Researcher: This site sets acidic side chains along exposed strands and flanks them with loops carrying tryptophan, phenylalanine and proline. How does an antibody cover those nonpolar surfaces while compensating the charges it takes out of water? The target is an SRPBCC family protein from Planctomycetota, and the binder is an antibody Fv.

Target sequence: MVEREADGIWITLKEVIFAAPSEVAAAVATASGLCRWLAVIAEYPTEEGETLSISWDREWTHSTDVRVLAYECDRMNDGHARVKWEWFPTPLHEHSTPVELTVSPLPDKGGDTGGARVIVRHGPFLAIDGDLDAILPVADSAESWRWYLCNLRSVLEAKHDMRAIRPL

Starting Fv: VH: QVQLVQSGAEVKKPGASVKVSCKASGYTFTYYVMHWVRQAPGQGLEWVGWIRPHSGFPFYAQKFRGRVTMTRDTSISTAYMELSRLRSDDTAVYYCARGLTPESITFFAYWGRGTLVTVSS VL: QAVLTQPPSVSGAPGQRVTISCTGSSSNGERLVGVHWYQQLPGTAPKLLIYGSSDRASGVPDRFSGSKSGTSASLAITGLQAEDEADYYCQSRFVRSRARVFGGGTQLTVL

A model of the two together, with the target as the first chain:
């Protein structure tokens, strides 16, 4: 969902994942977790103010280094996580647009849990007053996060990484 | 046309500080990480660190942590590198450099002409 | 300990092929990733030739090529010309330190 809020345009995406809440929390809060669905290589500190490094290739020719703005994941990993990154959505947007991922367990009625909810909040996007070029960063970011959230669900529920290149 | 125009040569005494500038033109300054690389006379290249101009968030090579500060002024598209507690082995040409794309942050496609900093007692 | 080792010098005659090696020291946990190559003419800033181990930068002739195998990389120059006389540097990113590390440089002499 893309909506105007008081400070700009925001992307809010929600995904329900039928996997252990602790596995879903680790997927957003650890380097190995990010590598399952988002990154090819990741170097993830657990401290605010430190640098998260993500590469989209083995050669580090397409990568980013961003500041960790928030990091909340219990050492016991109870299936809750909140991470926030200083993010740069596209080369056409002059301002960072922070990304926040939150994980929480779904309600449970019998001691068996059916999964967790992941919420992505991305914004605020500025300077979008009716210009098509100002809209493109929002549209590209929403499409990319929706695709990657679908990949996260595919990896955790079906052990299938949608990023795989088909040989045919 | 991407251009990186650096400040002029400087002569400093040991223990002083130096601040080198790099003015960018021909592209949107805040989209690209700015790197600093130095070269002592007759020697090879040594990476000092980078700054992300939008946020001012820097990353310094371990050798320079505690002595280097990288800043910028986005209103004039200019990056700065300040090196403190200078020693004679800090004598070098200091380059600013930019990657090929906003996500090319591990290699250097565009270079300034360099600023010679001489540290002598 | 992140080190890229290059031969200090190489030479070749016009029209010949030369290669410049770049070898990473590997310690436990430090991996050599994409290798980049720069040409530096006397009194000038470095110029990017090769990035990502094998991709040529814009305007770089086909006679420059790069390759990587394991912890070693190579820059090849075919059809050697007088203007190729320069210093050549390899460079990479080391994973744990996030450092951008240059090799010591190789002086190419065209005979």
């Amino acid at each position: 969902m893309v909506e105007r809020e008081a400070d700009g345009i925001w992307i809010t995406l929600k995904e329900v994942i039928f996997a252990a809440p602790s596995e879903v929390a680790a997927a957003v809060a650890t380097a190995s977790g990010l590598c399952r669905w988002l990154a090819v290589i990741a170097e993830y500190p657990t401290e605010e103010g430190e640098t998260l490094s993500i590469s989209w290739d083995r050669e580090w020719t397409h990568s980013t280094d961003v500041r960790v703005l928030a990091y909340e994941c219990d050492r016991m990993n109870d299936g809750h996580a909140r991470v926030k990154w200083e993010w740069f959505p596209t080369p056409l947007h002059e301002h960072s647009t922070p990304v926040e991922l939150t994980v929480s367990p779904l309600p449970d009625k019998g001691g068996d849990t059916g999964g967790a909810r992941v919420i992505v909040r991305h914004g605020p996007f500025l300077a979008i007053d009716g210009d098509l070029d100002a809209i493109l960063p929002v549209a590209d970011s929403a499409e990319s996060w929706r695709w990657y959230l679908c990949n996260l669900r595919s990896v955790l529920e079906a052990k299938h990484d949608m990023r795989a290149i088909r040989p045919l | 046309q991407v251009q990186l125009v650096q400040s002029g040569a400087e002569v400093k005494k040991p223990g002083a500080s130096v601040k080198v500038s790099c003015k960018a033109s021909g592209y949107t300054f805040t989209y690209y990480v700015m790197h600093w690389v130095r070269q002592a006379p007759g020697q090879g290249l040594e990476w000092v660190g980078w700054i992300r101009p939008h946020s001012g968030f820097p990353f310094y090579a371990q050798k320079f942590r505690g002595r280097v500060t990288m800043t910028r002024d986005t209103s004039i598209s200019t990056a700065y590198m300040e090196l403190s507690r200078l020693r004679s082995d800090d004598t070098a040409v200091y380059y600013c450099a930019r990657g090929l794309t906003p996500e090319s942050i591990t290699f250097f496609a565009y270079w300034g002409r360099g600023t010679l900093v001489t540290v002598s007692s | 300990q992140a080190v890229l080792t290059q031969p200090p010098s190489v030479s070749g005659a016009p029209g010949q092929r030369v290669t410049i090696s770049c070898t990473g020291s590997s310690s436990n946990g430090e991996r050599l990733v994409g290798v980049h190559w720069y040409q530096q003419l006397p009194g000038t800033a470095p110029k990017l030739l090769i990035y990502g181990s094998s991709d040529r930068a814009s305007g770089v002739p086909d006679r420059f090529s790069g390759s990587k195998s394991g912890t070693s990389a190579s820059l090849a120059i075919t059809g050697l010309q007088a203007e190729d006389e320069a210093d050549y540097y390899c460079q990479s990113r080391f994973v744990r330190s996030r450092a951008r590390v240059f090799g010591g440089g190789t002086q190419l002499t065209v005979l």

Modeller: The structures are computed, and each binding change reflects how a structure prediction model rates that mutant's interface, with nothing measured. HC and LC mark the binder's heavy and light chains, each numbered sequentially. Every mutant is built on and compared with the reference, the best design so far.

Researcher: What does HC p.Ser55Asp + p.Phe57His do in CDR-H2?

Modeller: Predicted affinity decreases sharply. In the reference, HC Ser55 hydrogen-bonds to target Glu86, and HC Phe57 rests against target Arg67. The mutant cannot be placed reliably, so its contacts are unknown. Aspartate may repel the glutamate and histidine may pack less well, but their effects cannot be separated here.

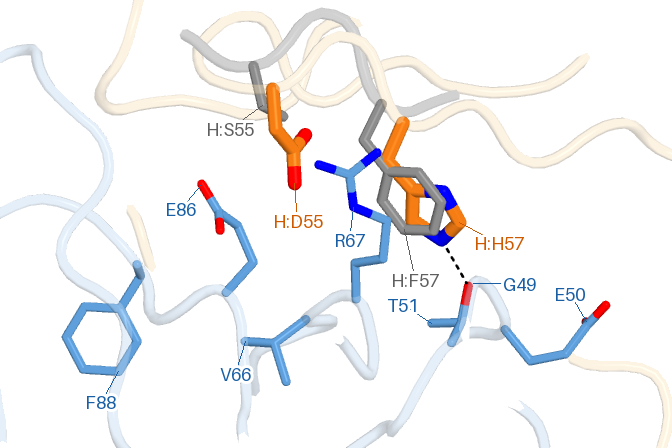
HC p.Ser55Asp + p.Phe57His near target Arg67 and Glu86, with old side chains gray, new ones orange and target residues blue. Dashes in these pictures mark polar contacts in a single prediction; only those that persist from model to model count as bonds in the text.

Researcher: And HC p.Arg52His, in the same loop?

Modeller: Predicted binding is greatly reduced. HC Arg52 hydrogen-bonds to target Thr64 and the Asp65 backbone while lying against Phe88. No dependable pose emerges with histidine, which is plausibly too short to span those partners.

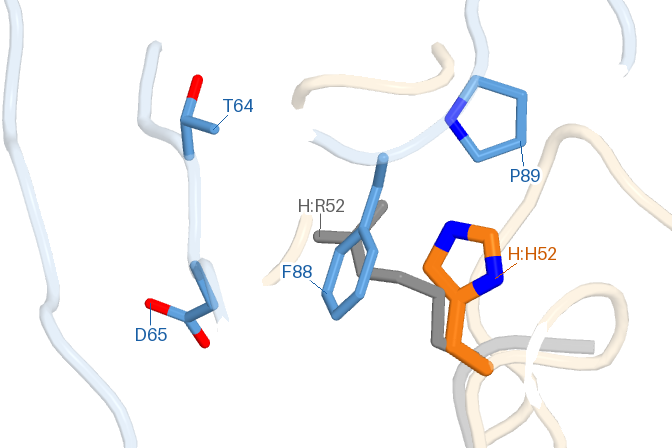
HC p.Arg52His beside target Thr64, Asp65 and Phe88.

Researcher: What about HC p.Ser55Asn alone?

Modeller: It brings a large decrease in predicted affinity, and the binding geometry becomes uncertain. Asparagine is neutral and can donate hydrogen bonds, so repulsion cannot explain this. The bond to target Glu86 may depend on serine's compact hydroxyl.

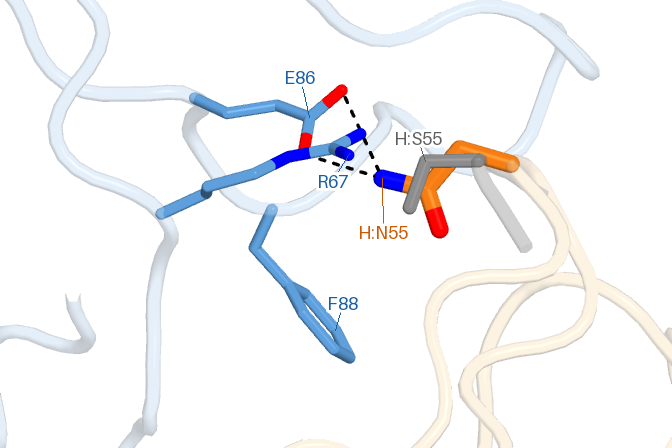
HC p.Ser55Asn with target Arg67, Glu86 and Phe88.

Researcher: How does its neighbour respond to HC p.His54Tyr?

Modeller: Predicted binding is strongly reduced. HC His54 nestles against target loop residues Phe88, His95 and Ser96. Tyrosine is also aromatic but longer, and might crowd that loop, although there is no trustworthy pose to check.

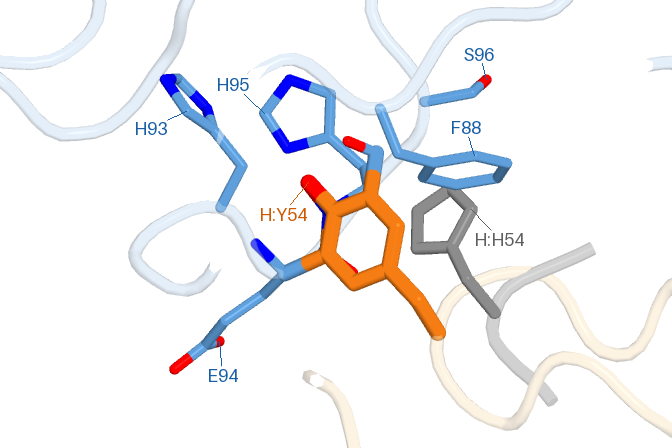
HC p.His54Tyr by target Phe88, His95 and Ser96.

Researcher: Over in CDR-L3, what follows from LC p.Arg100His?

Modeller: Predicted affinity decreases steeply. LC Arg100 forms a salt bridge with Asp65 on a target strand. The mutant's placement is unresolved, but a shorter, mostly neutral histidine would probably fail to keep that pairing.

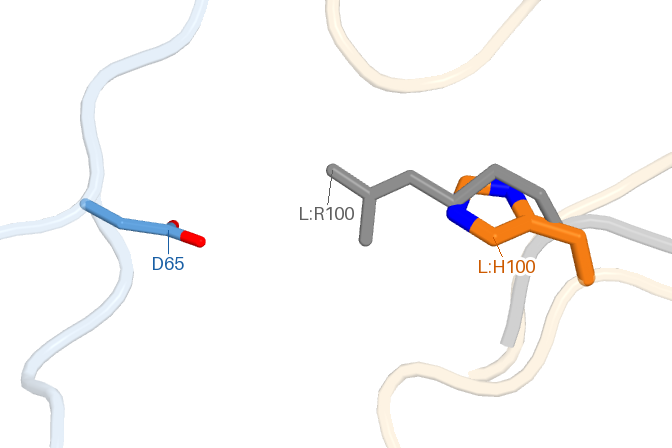
LC p.Arg100His and target Asp65.

Researcher: Back in CDR-H2, how does HC p.Ser55Glu fare?

Modeller: Predicted binding is much reduced, with no reliable pose. The swap puts an acid where serine bonds to target Glu86. Repulsion may contribute, though the asparagine result suggests that extra size is also a problem.

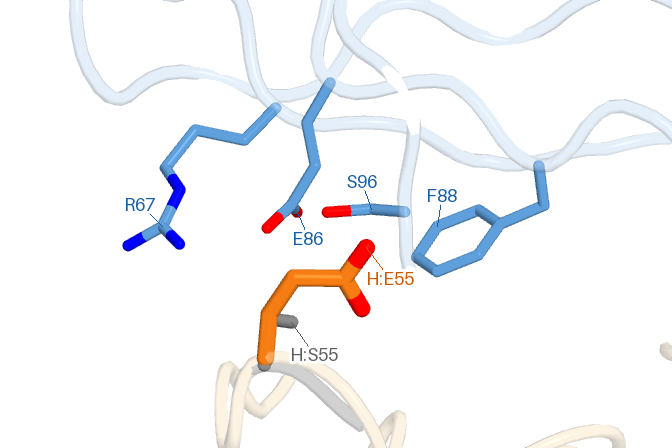
HC p.Ser55Glu laid onto the reference pose, near target Arg67, Glu86 and Phe88.

Researcher: What happens with LC p.Arg98Ser in CDR-L3?

Modeller: Predicted affinity decreases greatly. LC Arg98 makes a salt bridge with target Glu43 and hydrogen-bonds to target Ser53 and the backbones of Glu43 and Thr51. Serine likely cannot reach across these strands, and the complex is too uncertain to show replacement contacts.

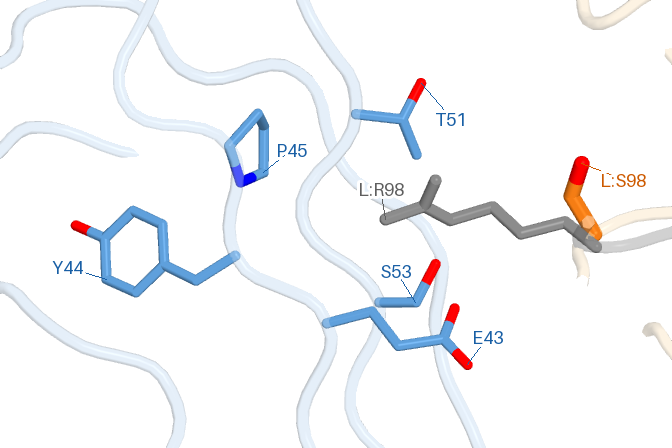
LC p.Arg98Ser overlaid on the reference pose, with target Glu43, Thr51 and Ser53.

Researcher: And HC p.Arg52Met + p.Glu103His, spanning CDR-H2 and CDR-H3?

Modeller: Predicted binding is severely reduced, and the Fv has no settled placement. Methionine cannot supply arginine's hydrogen bonds to target Thr64 and Asp65. HC Glu103 leans on target His62 and pairs backbone to backbone with Ser63, an arrangement histidine might disturb. Either swap could be responsible.

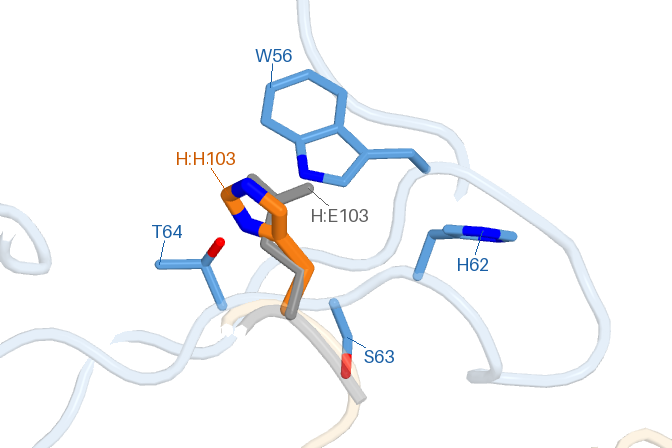
HC p.Glu103His among target Trp56, His62, Ser63 and Thr64.

Researcher: What about HC p.Tyr31His + p.Arg52Leu, which brings in CDR-H1?

Modeller: There is a large decrease in predicted affinity. HC Tyr31 covers target Pro91, Leu92 and His93 and hydrogen-bonds to that loop's backbone. Histidine offers less surface, and leucine lacks arginine's polar tip. Both are plausible costs, but the mutant yields no credible pose and isolates neither.

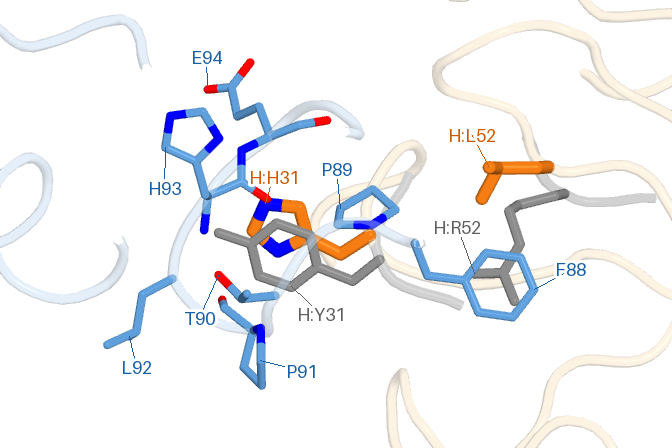
HC p.Tyr31His + p.Arg52Leu along the target loop from Phe88 to Glu94.

Researcher: How does LC p.Arg98His compare with the reference?

Modeller: Predicted binding is heavily reduced, leaving the new contacts undetermined. Like serine, histidine lacks a long, positively charged side chain, which may be what the strands around target Glu43 and Thr51 require.

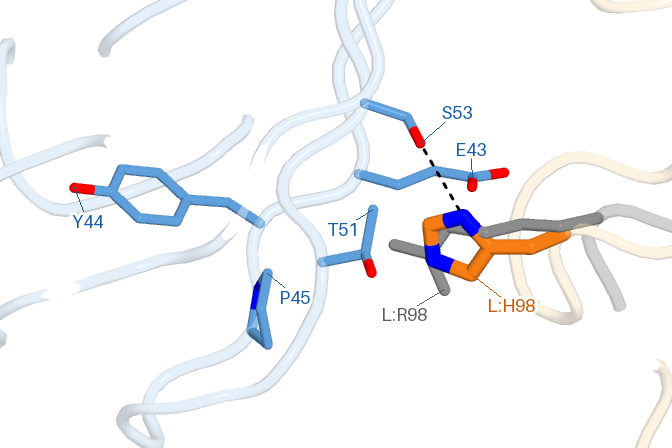
LC p.Arg98His facing target Glu43, Thr51 and Ser53.

Researcher: In CDR-L2, what does LC p.Ser53Tyr do?

Modeller: Predicted affinity decreases markedly. LC Ser53 hydrogen-bonds to target Glu59. Tyrosine carries its hydroxyl much farther out, on a ring that may not fit beside this loop. Without a secure pose, that remains an inference.

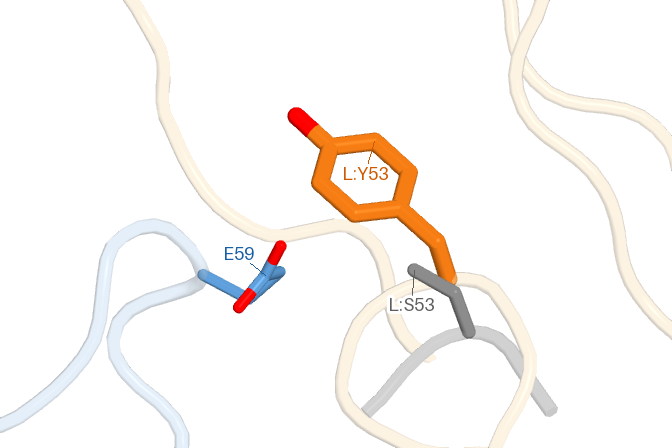
LC p.Ser53Tyr next to target Glu59.

Researcher: And LC p.Gly34Ala, in CDR-L1?

Modeller: Predicted affinity increases greatly, and this mutant becomes the reference. Alanine keeps glycine's backbone hydrogen bonds with target Glu59 and adds packing against it. LC Arg31 gains a salt bridge to Glu59 and a hydrogen bond to the target Arg58 backbone. Meanwhile, LC Ser53 loses its bond to Glu59, and HC Glu103 and HC Phe107 lose their packing against target His62 and Thr61, respectively. The methyl group may fill a small gap and steady CDR-L1.

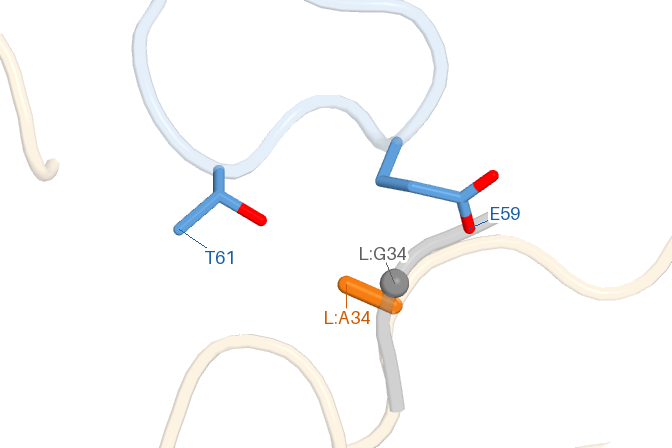
LC p.Gly34Ala with target Glu59 and Thr61.

Researcher: On that background, what comes of HC p.Glu103Asn + LC p.Val33Pro?

Modeller: Predicted binding is sharply reduced. HC Asn103 retains the backbone pairing with target Ser63 and packing against Phe88, but lacks the hydrogen bond to Trp56 that glutamate makes in this reference. In CDR-L1, proline keeps valine's contact with target Trp60 but loses Glu59, and LC Arg31 releases the target Arg58 backbone. Asparagine may be too short, or proline may reshape its loop.

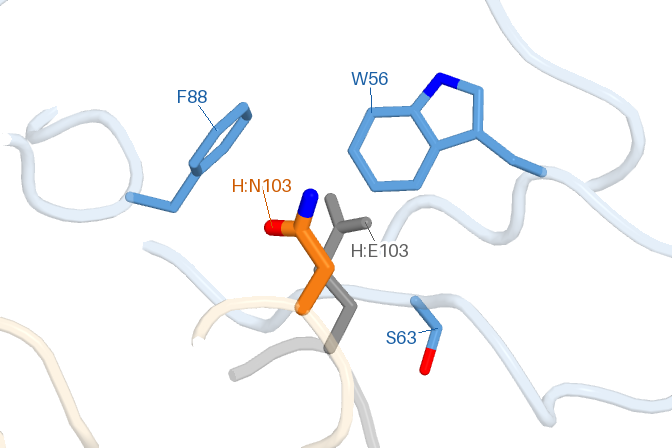
HC p.Glu103Asn near target Trp56, Ser63 and Phe88.

Researcher: What about LC p.Gly52Asp, in CDR-L2?

Modeller: Predicted affinity decreases by a wide margin. LC Gly52 only grazes target Thr61, and the mutant cannot be positioned with confidence, so the contacts explain little. There may be no room for a charged side chain.

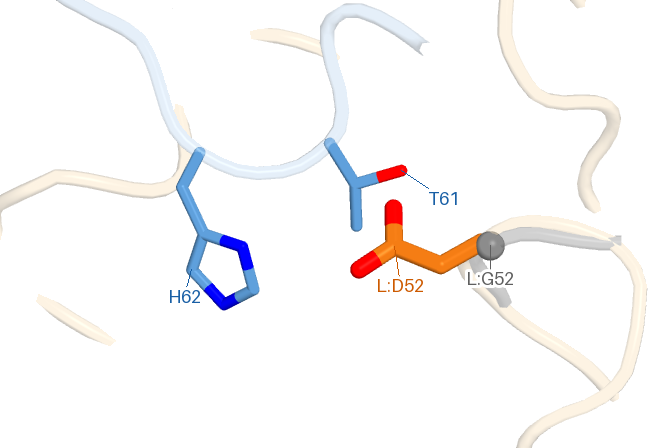
LC p.Gly52Asp superimposed on the reference pose, beside target Thr61 and His62.

Researcher: How does HC p.Thr106Asn behave in CDR-H3?

Modeller: Predicted binding is improved, and the swap is carried forward. Asparagine preserves threonine's hydrogen bond to the target Trp60 backbone and adds a bond to target Ser63. Its amide reaches farther and can both donate and accept, which probably suits this junction of loop and strand.

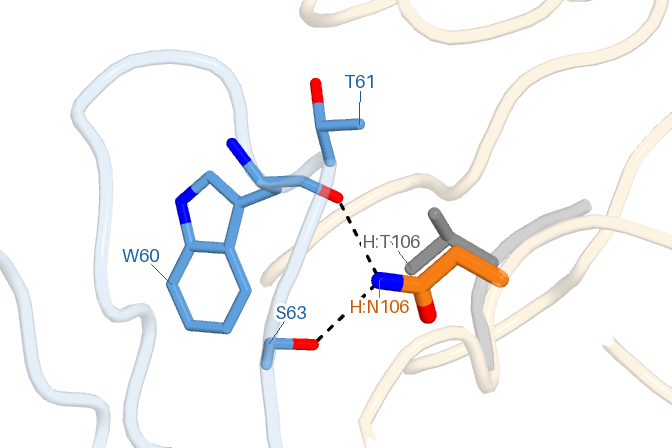
HC p.Thr106Asn alongside target Trp60, Thr61 and Ser63.

Researcher: And HC p.Glu103Gln + LC p.Arg98Lys?

Modeller: Predicted affinity increases, so both swaps enter the reference. HC Glu103 at this stage makes only the backbone pairing with target Ser63. Glutamine keeps it, hydrogen-bonds to target Trp56 and lies against Phe88. LC Lys98 retains arginine's packing against target Thr51 and its bond to target Ser53, while giving up the backbone bonds to Glu43 and Thr51.

Elsewhere, HC His54 gains a bond to the target Trp87 backbone, while HC Tyr31 and LC Ala34 lose touch with target Thr90 and Thr61, respectively. Glutamine may suit this acidic surface by keeping glutamate's length without its charge, and lysine remains long and positive. Neither swap can take the credit alone.

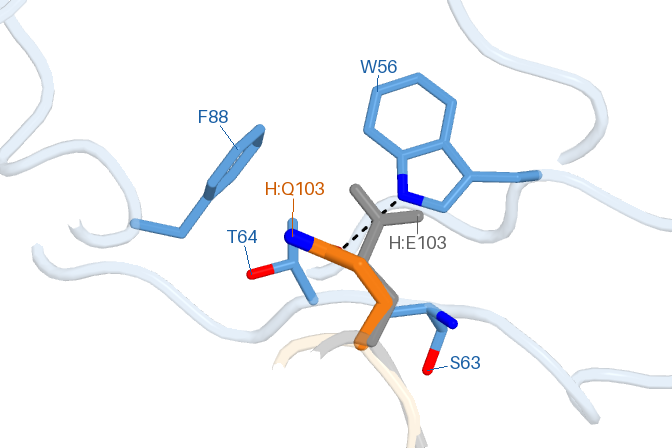
HC p.Glu103Gln among target Trp56, Ser63, Thr64 and Phe88.

Researcher: What does LC p.Arg93His do in CDR-L3?

Modeller: Predicted binding is greatly reduced, so the reference stands. Histidine still rests against target Trp60 but loses arginine's salt bridge to target Asp65 and hydrogen bond to target Ser53. The heavy chain's contacts shift too: HC Tyr31 gains packing against target Pro89 and Thr90, for example, while HC His54 loses its bond to target Trp87. Packing apparently cannot replace arginine's charge and reach.

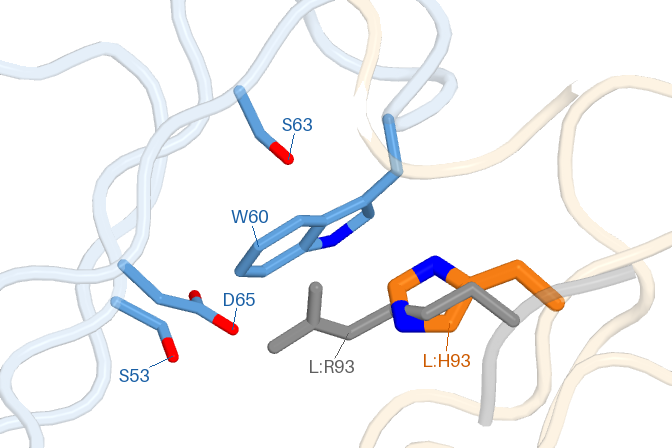
LC p.Arg93His with target Ser53, Trp60 and Asp65.

Researcher: Which design ranks highest overall?

Modeller: The one carrying HC p.Glu103Gln + HC p.Thr106Asn + LC p.Gly34Ala + LC p.Arg98Lys. Its predicted binding is greatly improved over the start, and its interface is modelled with confidence.

Final Fv: VH: QVQLVQSGAEVKKPGASVKVSCKASGYTFTYYVMHWVRQAPGQGLEWVGWIRPHSGFPFYAQKFRGRVTMTRDTSISTAYMELSRLRSDDTAVYYCARGLTPQSINFFAYWGRGTLVTVSS VL: QAVLTQPPSVSGAPGQRVTISCTGSSSNGERLVAVHWYQQLPGTAPKLLIYGSSDRASGVPDRFSGSKSGTSASLAITGLQAEDEADYYCQSRFVRSKARVFGGGTQLTVL

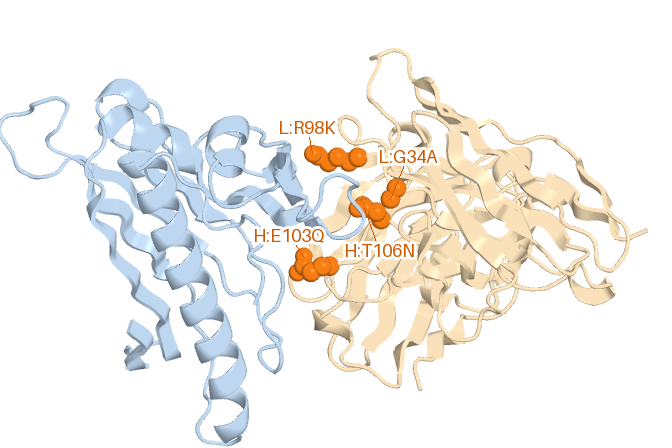
The whole final complex, with the target pale blue, the binder pale orange and side chains that differ from the start as orange spheres.

Researcher: So what does this target want from a binder?

Modeller: Along the target's strands, the predictions favor long, positive side chains: LC Arg93 and LC Arg100 paired with target Asp65, HC Arg52 bonding to target Thr64, and lysine or arginine at LC position 98. Around target Glu59 and Trp60, they favor small, nonpolar LC Ala34 and LC Val33, with LC Arg31 and framework LC Lys68 supplying the countercharge.

In CDR-H3, they favor neutral amides: asparagine at HC position 106 and, on the evidence of a paired swap, glutamine at 103. Target residues Glu86 to Ser96 are met by a compact hydroxyl at HC Ser55 and the rings of HC His54 and HC Tyr31.

The predictions argue against trading those strand-facing arginines for histidine, placing an acid opposite target Glu86, or adding bulk at HC His54, HC Ser55, LC Gly52 or LC Ser53.